The target is an NRDE family protein from Burkholderiales.

Target sequence: MCLAALAIGLSDRHPWVLASNRDEFFDRPAAPLAWWRPPNGAQDILSGRDLSAGGTWLGLTAGGRLSLVTNVREPGRVMAASRSRGELVLQSLLDSEAAAPPPDCLAVPRNGFNLITADLSIDAQRQSGAAAARWVSNRSPAPQALRPGLYGLSNAALDTPWPKVTNLKEALRHTVAQAQGIDDIIDSAFAALADRRCAADAQLPDTGIPLQRERQLSAAFIDIAAADGQGRPYGTRCSTVVLVVQRQGGRRLVHVVERRFRVGGALAGETAVQWELESPGR

Starting minibinder: GTIIQRTKYLDEDGNLIAKIIVREPDGNKEFILVIPKDAKPNESLQLTERDLTNPDGSPVILLKADYLPFPPTEAEARAILERIVRKYLSR

A model of the two together, with the target as the first chain:
Amino acid sequence: MCLAALAIGLSDRHPWVLASNRDEFFDRPAAPLAWWRPPNGAQDILSGRDLSAGGTWLGLTAGGRLSLVTNVREPGRVMAASRSRGELVLQSLLDSEAAAPPPDCLAVPRNGFNLITADLSIDAQRQSGAAAARWVSNRSPAPQALRPGLYGLSNAALDTPWPKVTNLKEALRHTVAQAQGIDDIIDSAFAALADRRCAADAQLPDTGIPLQRERQLSAAFIDIAAADGQGRPYGTRCSTVVLVVQRQGGRRLVHVVERRFRVGGALAGETAVQWELESPGR
Amino acid sequence: GTIIQRTKYLDEDGNLIAKIIVREPDGNKEFILVIPKDAKPNESLQLTERDLTNPDGSPVILLKADYLPFPPTEAEARAILERIVRKYLSR
């Protein structure tokens, strides 16, 4: 996962909206969005799959657990033998309750990460009981409960105002405010995720990579061809939108839509999944 | 509850493959619509239904497409598939 924006409780009708891009080398094998059972897992999860490391970047349970992970861009601090950060998503979905992160997720040394955990069944606008979502990073001093609001995340800390983060957050706020239905939100979110415009040099972050790479990675949608036939093509492999719709009787409908891309950004396929959240135990 | 999954993609020959998978406690069903890249207006489209809990084939359902400008837009293909799903799901 390289870019996400999350709207929590900005609309009674749409209590959750997530828009995200996963950027990766195109030769790294991945499975498309599907329901699957992790080894020794107690339940199915909905996710794409990193077939190289065995984890994922974004996943959900039928009961409304959601988790995602982004890497922190820190080229001078990378550990070669780090535990996979994608396993944290599986642990969040399978081994934790409500919106809690995995126990001891900070105890095992890993390369820098941001982890979001959420429970889409919780009414985030009510200020009682457990928080509906949390952010945890091994590069920040403390976990943060996410109150109703608008959040953005890339390869730094939560709400670090990289141009693409700021732009995606504003697009999502506008989309939720102007919504005329499910398809309008989903299509507008995907349009914002498809923005190929790079930031001006003066607005680029300095993460310790060459300036040319800072430019190339400054867009929401990434398309970096291999130079001289050497190296590996890199870019947006998929875009994912998660939308929760509030129904009568306290029921919630979840929509998850993934668009997958070939090298060059051509659409390769789409998977859309919808279901009503299972009622909590009484 | 019922989980509905829609998947669409272009195959190696450029045909649009559209799938709906309906997961229910009693079993899963898969509906597959193939739209050939060279399909013409008023050409019949093939819908395949099969029981995913029993891989032996379901009846092939041949549907005559409404008039479509070809190649169909993504919205047109989705609308056809959703109409077919409504016909075969009790709702």

All structures and binding changes here are computed, not measured, and reflect how a model judged each variant's interface.

## Trial 1: positions 4 and 74

The binder received two mutations, I to D at position 4 and E to R at position 74. I4, in its first strand, lay against target Q274 and shared a backbone hydrogen bond with it, while E74, in its helix, had no steady contact.

Computed binding went down, and the model could not place the variant reliably. Aspartate is a poor strand former and may have unsettled the pairing, though either mutation could be responsible.

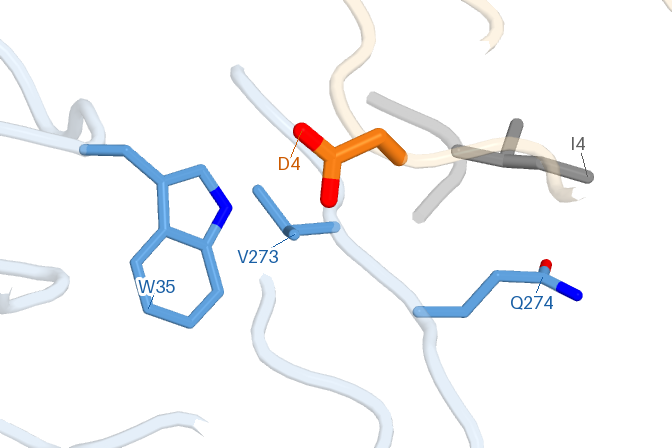
I to D at position 4, overlaid on the earlier pose near W35, V273 and Q274, with the old side chain gray, the new one orange and target residues blue. Throughout, dashed lines are the polar contacts of just the one model drawn; some don't hold up in repeat predictions, and the text doesn't count them.

## Trial 2: positions 4 and 10

The starting design remained the incumbent, the best so far. This trial changed I to M at position 4, beside target Q274, and L to G at position 10, where the same strand grazed target R262 and A268.

The predicted loss was large, with no dependable pose. Losing a branched side chain and adding a flexible glycine could each have loosened the strand.

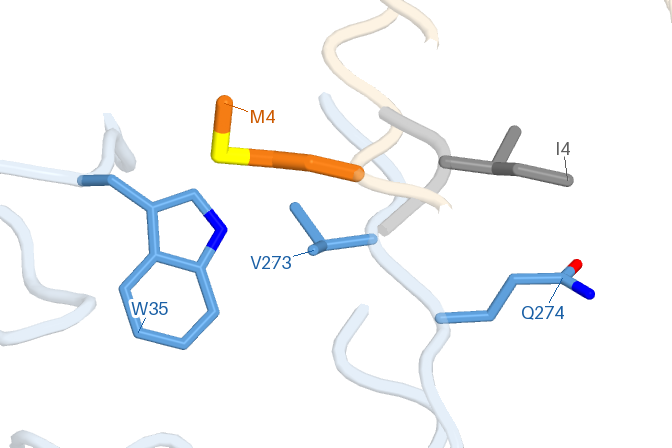
I to M at position 4, overlaid on the earlier pose near W35, V273 and Q274.

## Trial 3: positions 6 and 23

Next came R to S at position 6 and R to L at position 23. R6 paired its backbone with target A272 and hydrogen bonded to Q274. R23, on the binder's second strand, rested on target W35 and formed a salt bridge with D44.

The variant was predicted to bind more weakly, and its placement was uncertain. Serine lacks arginine's reach and leucine cannot form a salt bridge, so both may have cost polar contacts.

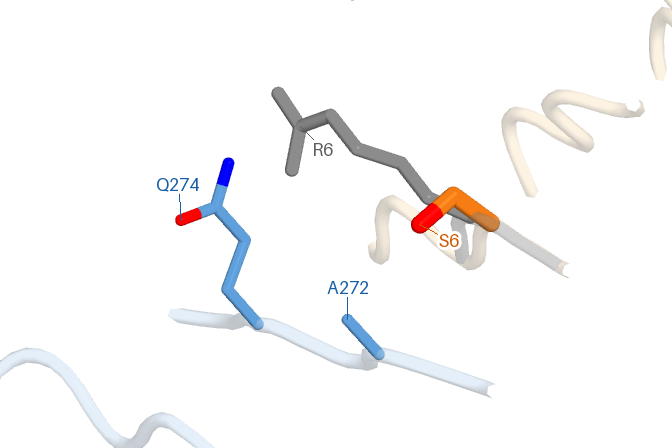
R to S at position 6, with target A272 and Q274.

## Trial 4: positions 7 and 74

This trial paired T to K at position 7 with E to M at position 74. T7 hydrogen bonded to target T271, and E74 had no regular partner.

Computed binding fell sharply, leaving no trustworthy pose. A long, positive lysine may be a poor substitute for a short hydrogen-bonding group, but its effect was not isolated here.

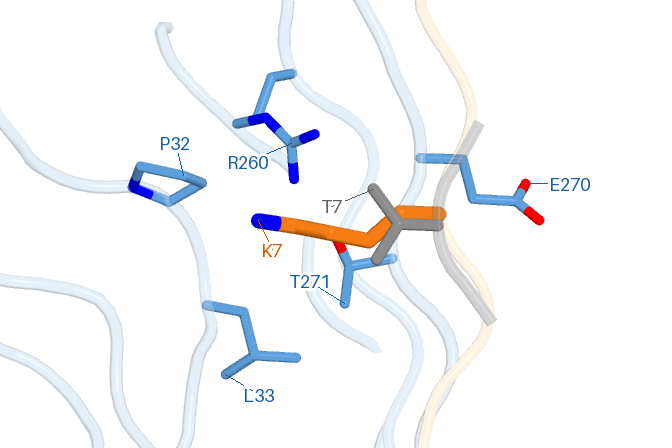
T to K at position 7, overlaid on the earlier pose near R260, E270 and T271.

## Trial 5: positions 5 and 10

The mutations were Q to R at position 5 and L to I at position 10. Q5 nestled against target T271 and V273, while L10 only brushed R262 and A268.

A predicted loss followed, without a convincing arrangement of the chains. Arginine, longer and charged, was the more drastic change and may have fitted glutamine's spot poorly.

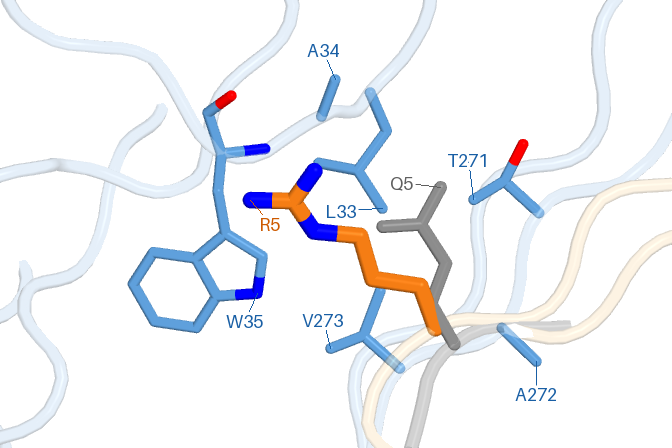
Q to R at position 5, overlaid on the earlier pose near T271 and V273.

## Trial 6: positions 3 and 5

Two aromatic residues went in: I to F at position 3 and Q to W at position 5. I3 had leaned on target W35 and W275, and Q5 on T271 and V273.

The design was predicted to bind much more weakly and could not be docked with confidence. The rings may have been too bulky to let the strands meet.

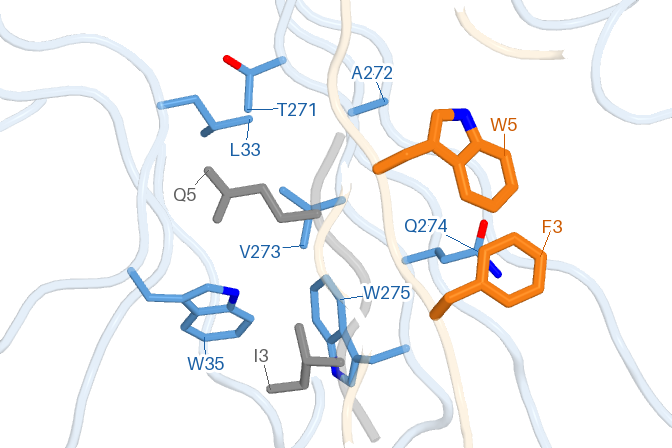
I to F at position 3 and Q to W at position 5, overlaid on the earlier pose near W35, T271, V273 and W275.

## Trial 7: positions 2 and 5

This variant carried T to H at position 2 and Q to E at position 5. T2 made glancing contact with target Q274 and W275, and Q5 sat against T271 and V273.

Computed binding dropped, and the pose was unresolved. Glutamate keeps glutamine's shape, so charge beside a valine may have been the problem, although the histidine cannot be excluded.

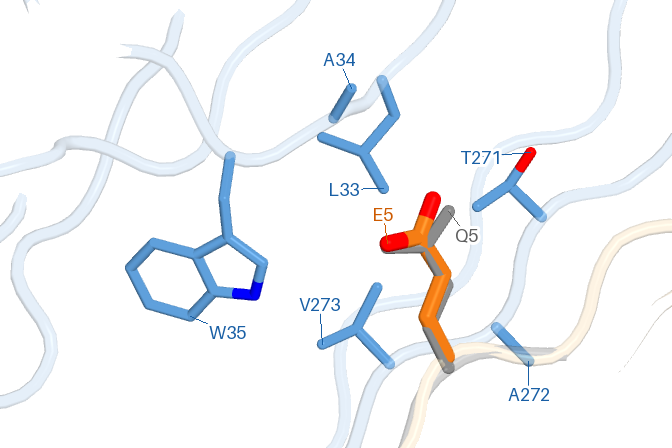
Q to E at position 5, with target T271, A272 and V273.

## Trial 8: positions 8 and 10

Here the changes were K to L at position 8 and L to Q at position 10. K8 lay along target E270 and paired with its backbone, while L10 skimmed R262 and A268.

Predicted binding was essentially unchanged, and the starting design stayed the incumbent. L8 kept the backbone bond, Q10 hydrogen bonded to target R262, and binder E74 settled against target L267. However, position 8 stopped packing on E270, I3 left both target tryptophans, and T7 lost its bond to T271. The gains and losses may have cancelled.

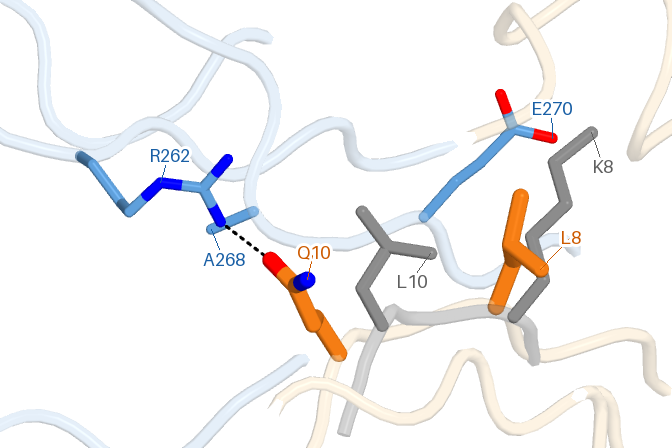
K to L at position 8 and L to Q at position 10, with target R262, A268 and E270.

## Trial 9: position 7

A single mutation, T to D at position 7, replaced the threonine that hydrogen bonded to target T271.

Computed binding went up, making this variant the incumbent. D7 kept the hydrogen bond and also packed against T271. Binder I3 gained a backbone hydrogen bond to target Q274 while leaving W35 and W275, and binder R23 also left W35. A short hydrogen-bond acceptor seems to suit this spot, and the tryptophan contacts appeared dispensable.

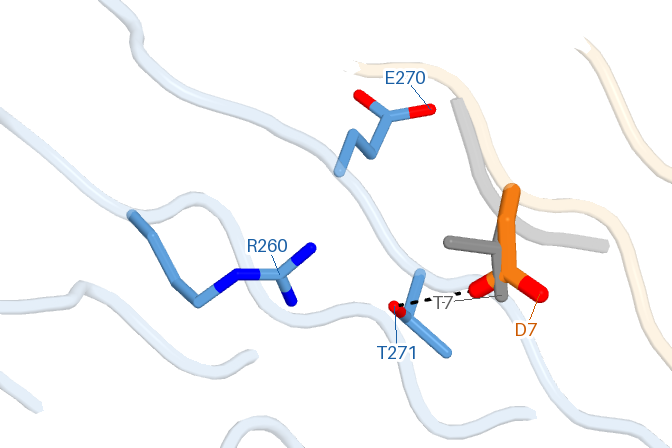
T to D at position 7, with target R260, E270 and T271.

## Trial 10: positions 4 and 5

On the D7 design, the mutations were I to K at position 4 and Q to L at position 5. I4 paired with the backbone of target Q274, and Q5 touched T271 and V273.

The result was a large predicted loss with no credible pose. Adjacent strand residues point opposite ways, so this pair may have disturbed both faces of the sheet.

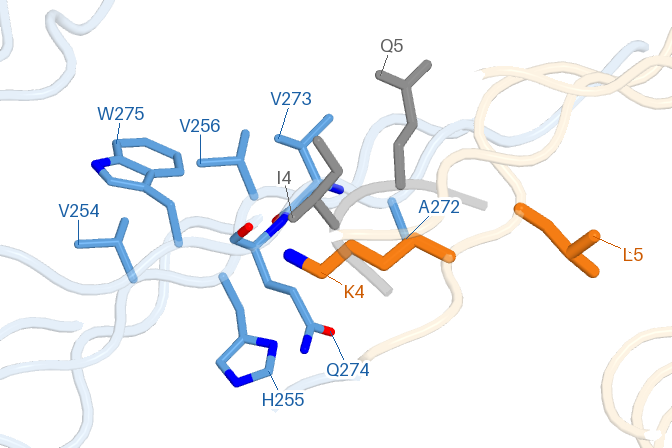
I to K at position 4 and Q to L at position 5, overlaid on the earlier pose near A272, V273 and Q274.

## Trial 11: position 7

The only change was D to K at position 7, where aspartate hydrogen bonded to target T271 and pressed against it.

Computed binding plunged, and the model found no reliable placement. This time lysine alone was responsible. It is probably too long to reproduce the T271 contact, and its charge may be unwelcome near target R260.

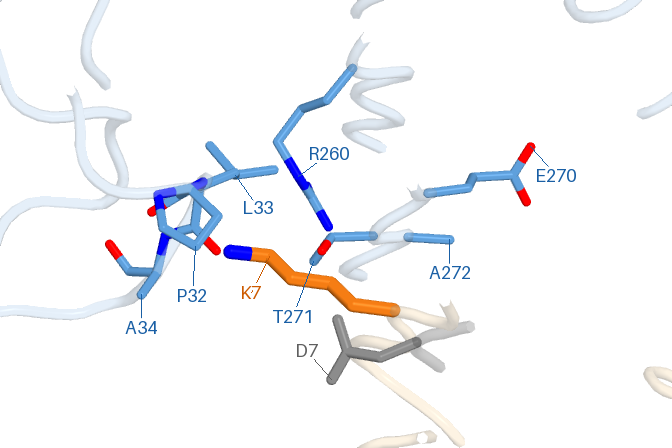
D to K at position 7, overlaid on the earlier pose near R260, E270 and T271.

## Trial 12: positions 4 and 6

This trial combined I to S at position 4 with R to V at position 6. Their backbones paired with target Q274 and A272 respectively, and R6 also hydrogen bonded to Q274.

Much weaker binding was predicted, with the pose in doubt. Valine cannot replace arginine's side-chain hydrogen bonding, and serine may support the strand less well than isoleucine.

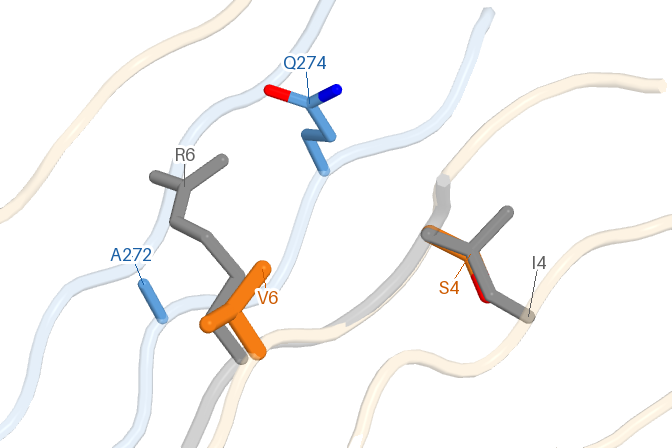
I to S at position 4 and R to V at position 6, with target A272 and Q274.

## Trial 13: positions 74 and 87

Both mutations fell in the binder's helix: E to L at position 74 and K to E at position 87. E74 just reached target L267, and K87 had no steady contact.

A large predicted gain made this the incumbent, carrying both forward alongside D7. L74 packed against L267, while E87 stayed clear of the interface. Matching that loop leucine with a nonpolar partner is a plausible explanation, though the two mutations were never separated. Methionine, also nonpolar, had been tried at 74 only alongside the damaging K7.

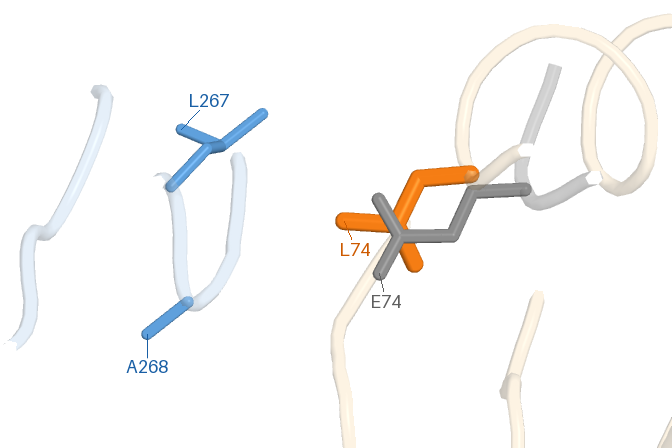
E to L at position 74, with target L267 and A268.

## Trial 14: positions 3 and 8

The next pair was I to N at position 3 and K to R at position 8. I3 made a backbone hydrogen bond to target Q274, and K8 both paired with and packed against E270.

Computed binding went down steeply. N3 hydrogen bonded to target W35 and touched both tryptophans, and binder R23 returned to W35. R8 added a salt bridge to E270 but approached the like-charged target R259. Meanwhile, positions 3 and 10 lost their backbone bonds to Q274 and A268. Fraying at both ends of the pairing, perhaps with charge repulsion, may have outweighed the new contacts.

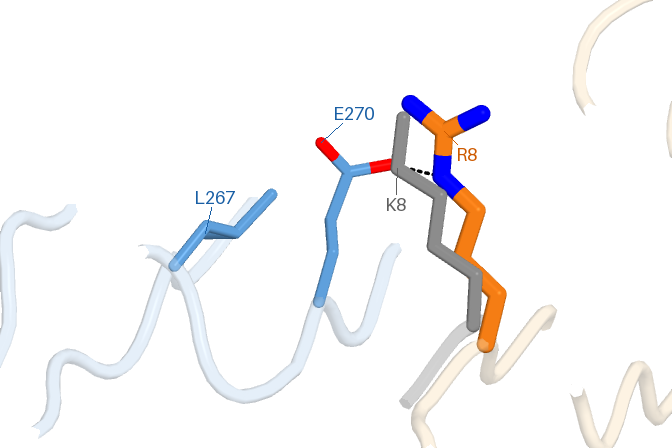
K to R at position 8, with target L267 and E270.

## Trial 15: position 7

The mutation D to S at position 7 replaced the aspartate that bonded to and packed on target T271.

The variant was predicted to bind more weakly. S7 only grazed target E270 and T271, without the hydrogen bond, suggesting that being small and polar was not enough.

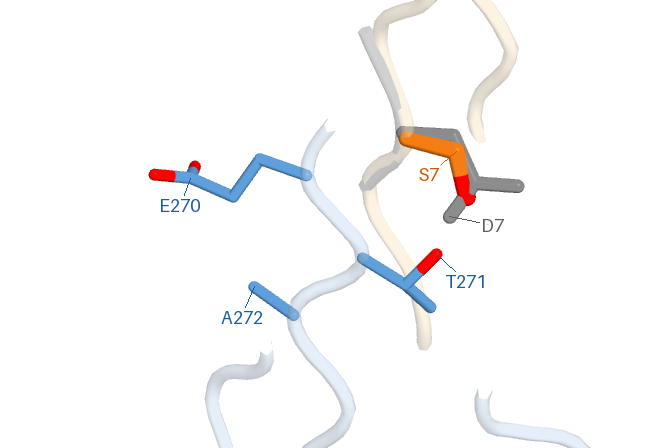
D to S at position 7, with target E270, T271 and A272.

## Trial 16: positions 4 and 10

This variant had I to F at position 4 and L to F at position 10. I4 paired with target Q274, while L10 rested on R262 and paired with the backbone of A268.

The predicted loss was large, and the binder shifted. F4 kept its backbone bond and packed on Q274, and I3 regained target W35. But F10 lost the A268 bond, only skimming that region, and a salt bridge between binder R78 and target E270 disappeared. The bulky rings may have pushed the binder out of position.

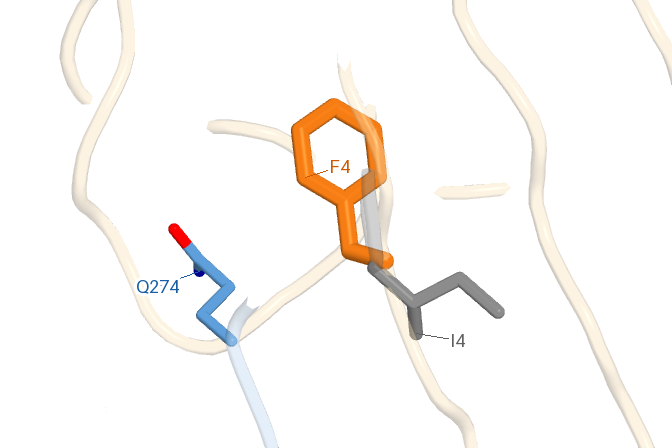
I to F at position 4, with target Q274.

## Trial 17: positions 10 and 51

The mutations were L to I at position 10 and D to E at position 51. L10 touched target R262 and paired with A268, while D51, in the binder's fourth strand, had no steady contact.

Computed binding rose, and this variant became the incumbent. I10 kept the A268 bond but no longer packed on R262, and E51 found no partner, so the contacts do not explain the gain. Isoleucine's preference for strands may have helped. Its presence here also points toward R5 as the problem in trial 5, although the background differed.

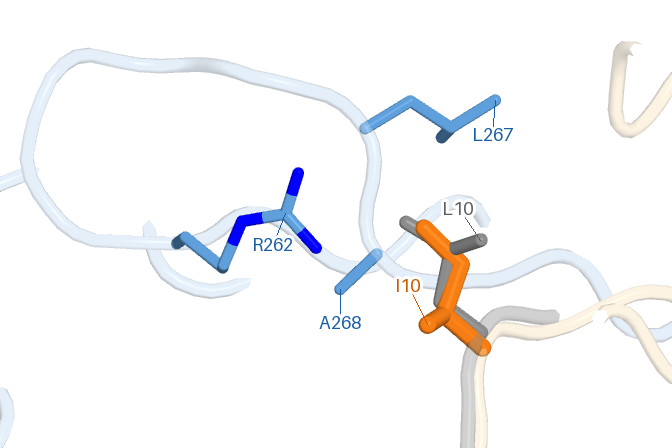
L to I at position 10, with target R262, L267 and A268.

## What the predictions favor

The best design came from trial 17 and carried D7, I10, E51, L74 and E87. It had a confidently modelled interface and was predicted to bind much more tightly than the start.

Final sequence: GTIIQRDKYIDEDGNLIAKIIVREPDGNKEFILVIPKDAKPNESLQLTERELTNPDGSPVILLKADYLPFPPTLAEARAILERIVREYLSR

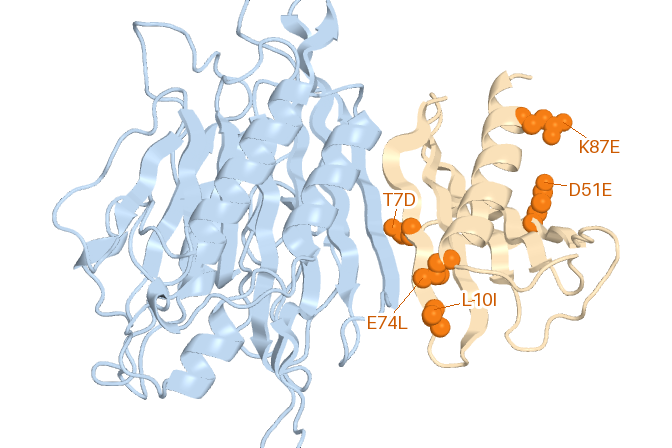
The final complex, with the target pale blue, the binder pale orange and side chains that differ from the start as orange spheres.

The predictions favor a binder strand running antiparallel to the target's A268 to Q274 strand, with binder positions 4, 6, 8 and 10 pairing with Q274, A272, E270 and A268. Strand-friendly isoleucines suited 3, 4 and 10, glutamine at 5 covered T271 and V273, arginine at 6 reached Q274, and lysine at 8 lay along E270. From the helix, a nonpolar L74 met target L267 and a positive R78 met E270.

The clearest preference, tested by single mutations, was for aspartate at 7 against target T271, ahead of threonine, serine and especially lysine. Other cautions rest on paired mutations: every variant replacing I4, Q5 or R6 lost computed binding, as did those putting aromatic rings or glycine at positions 3 to 10. Above all, the predictions favor keeping the backbone pairing intact over trading it for contacts with the target's tryptophans.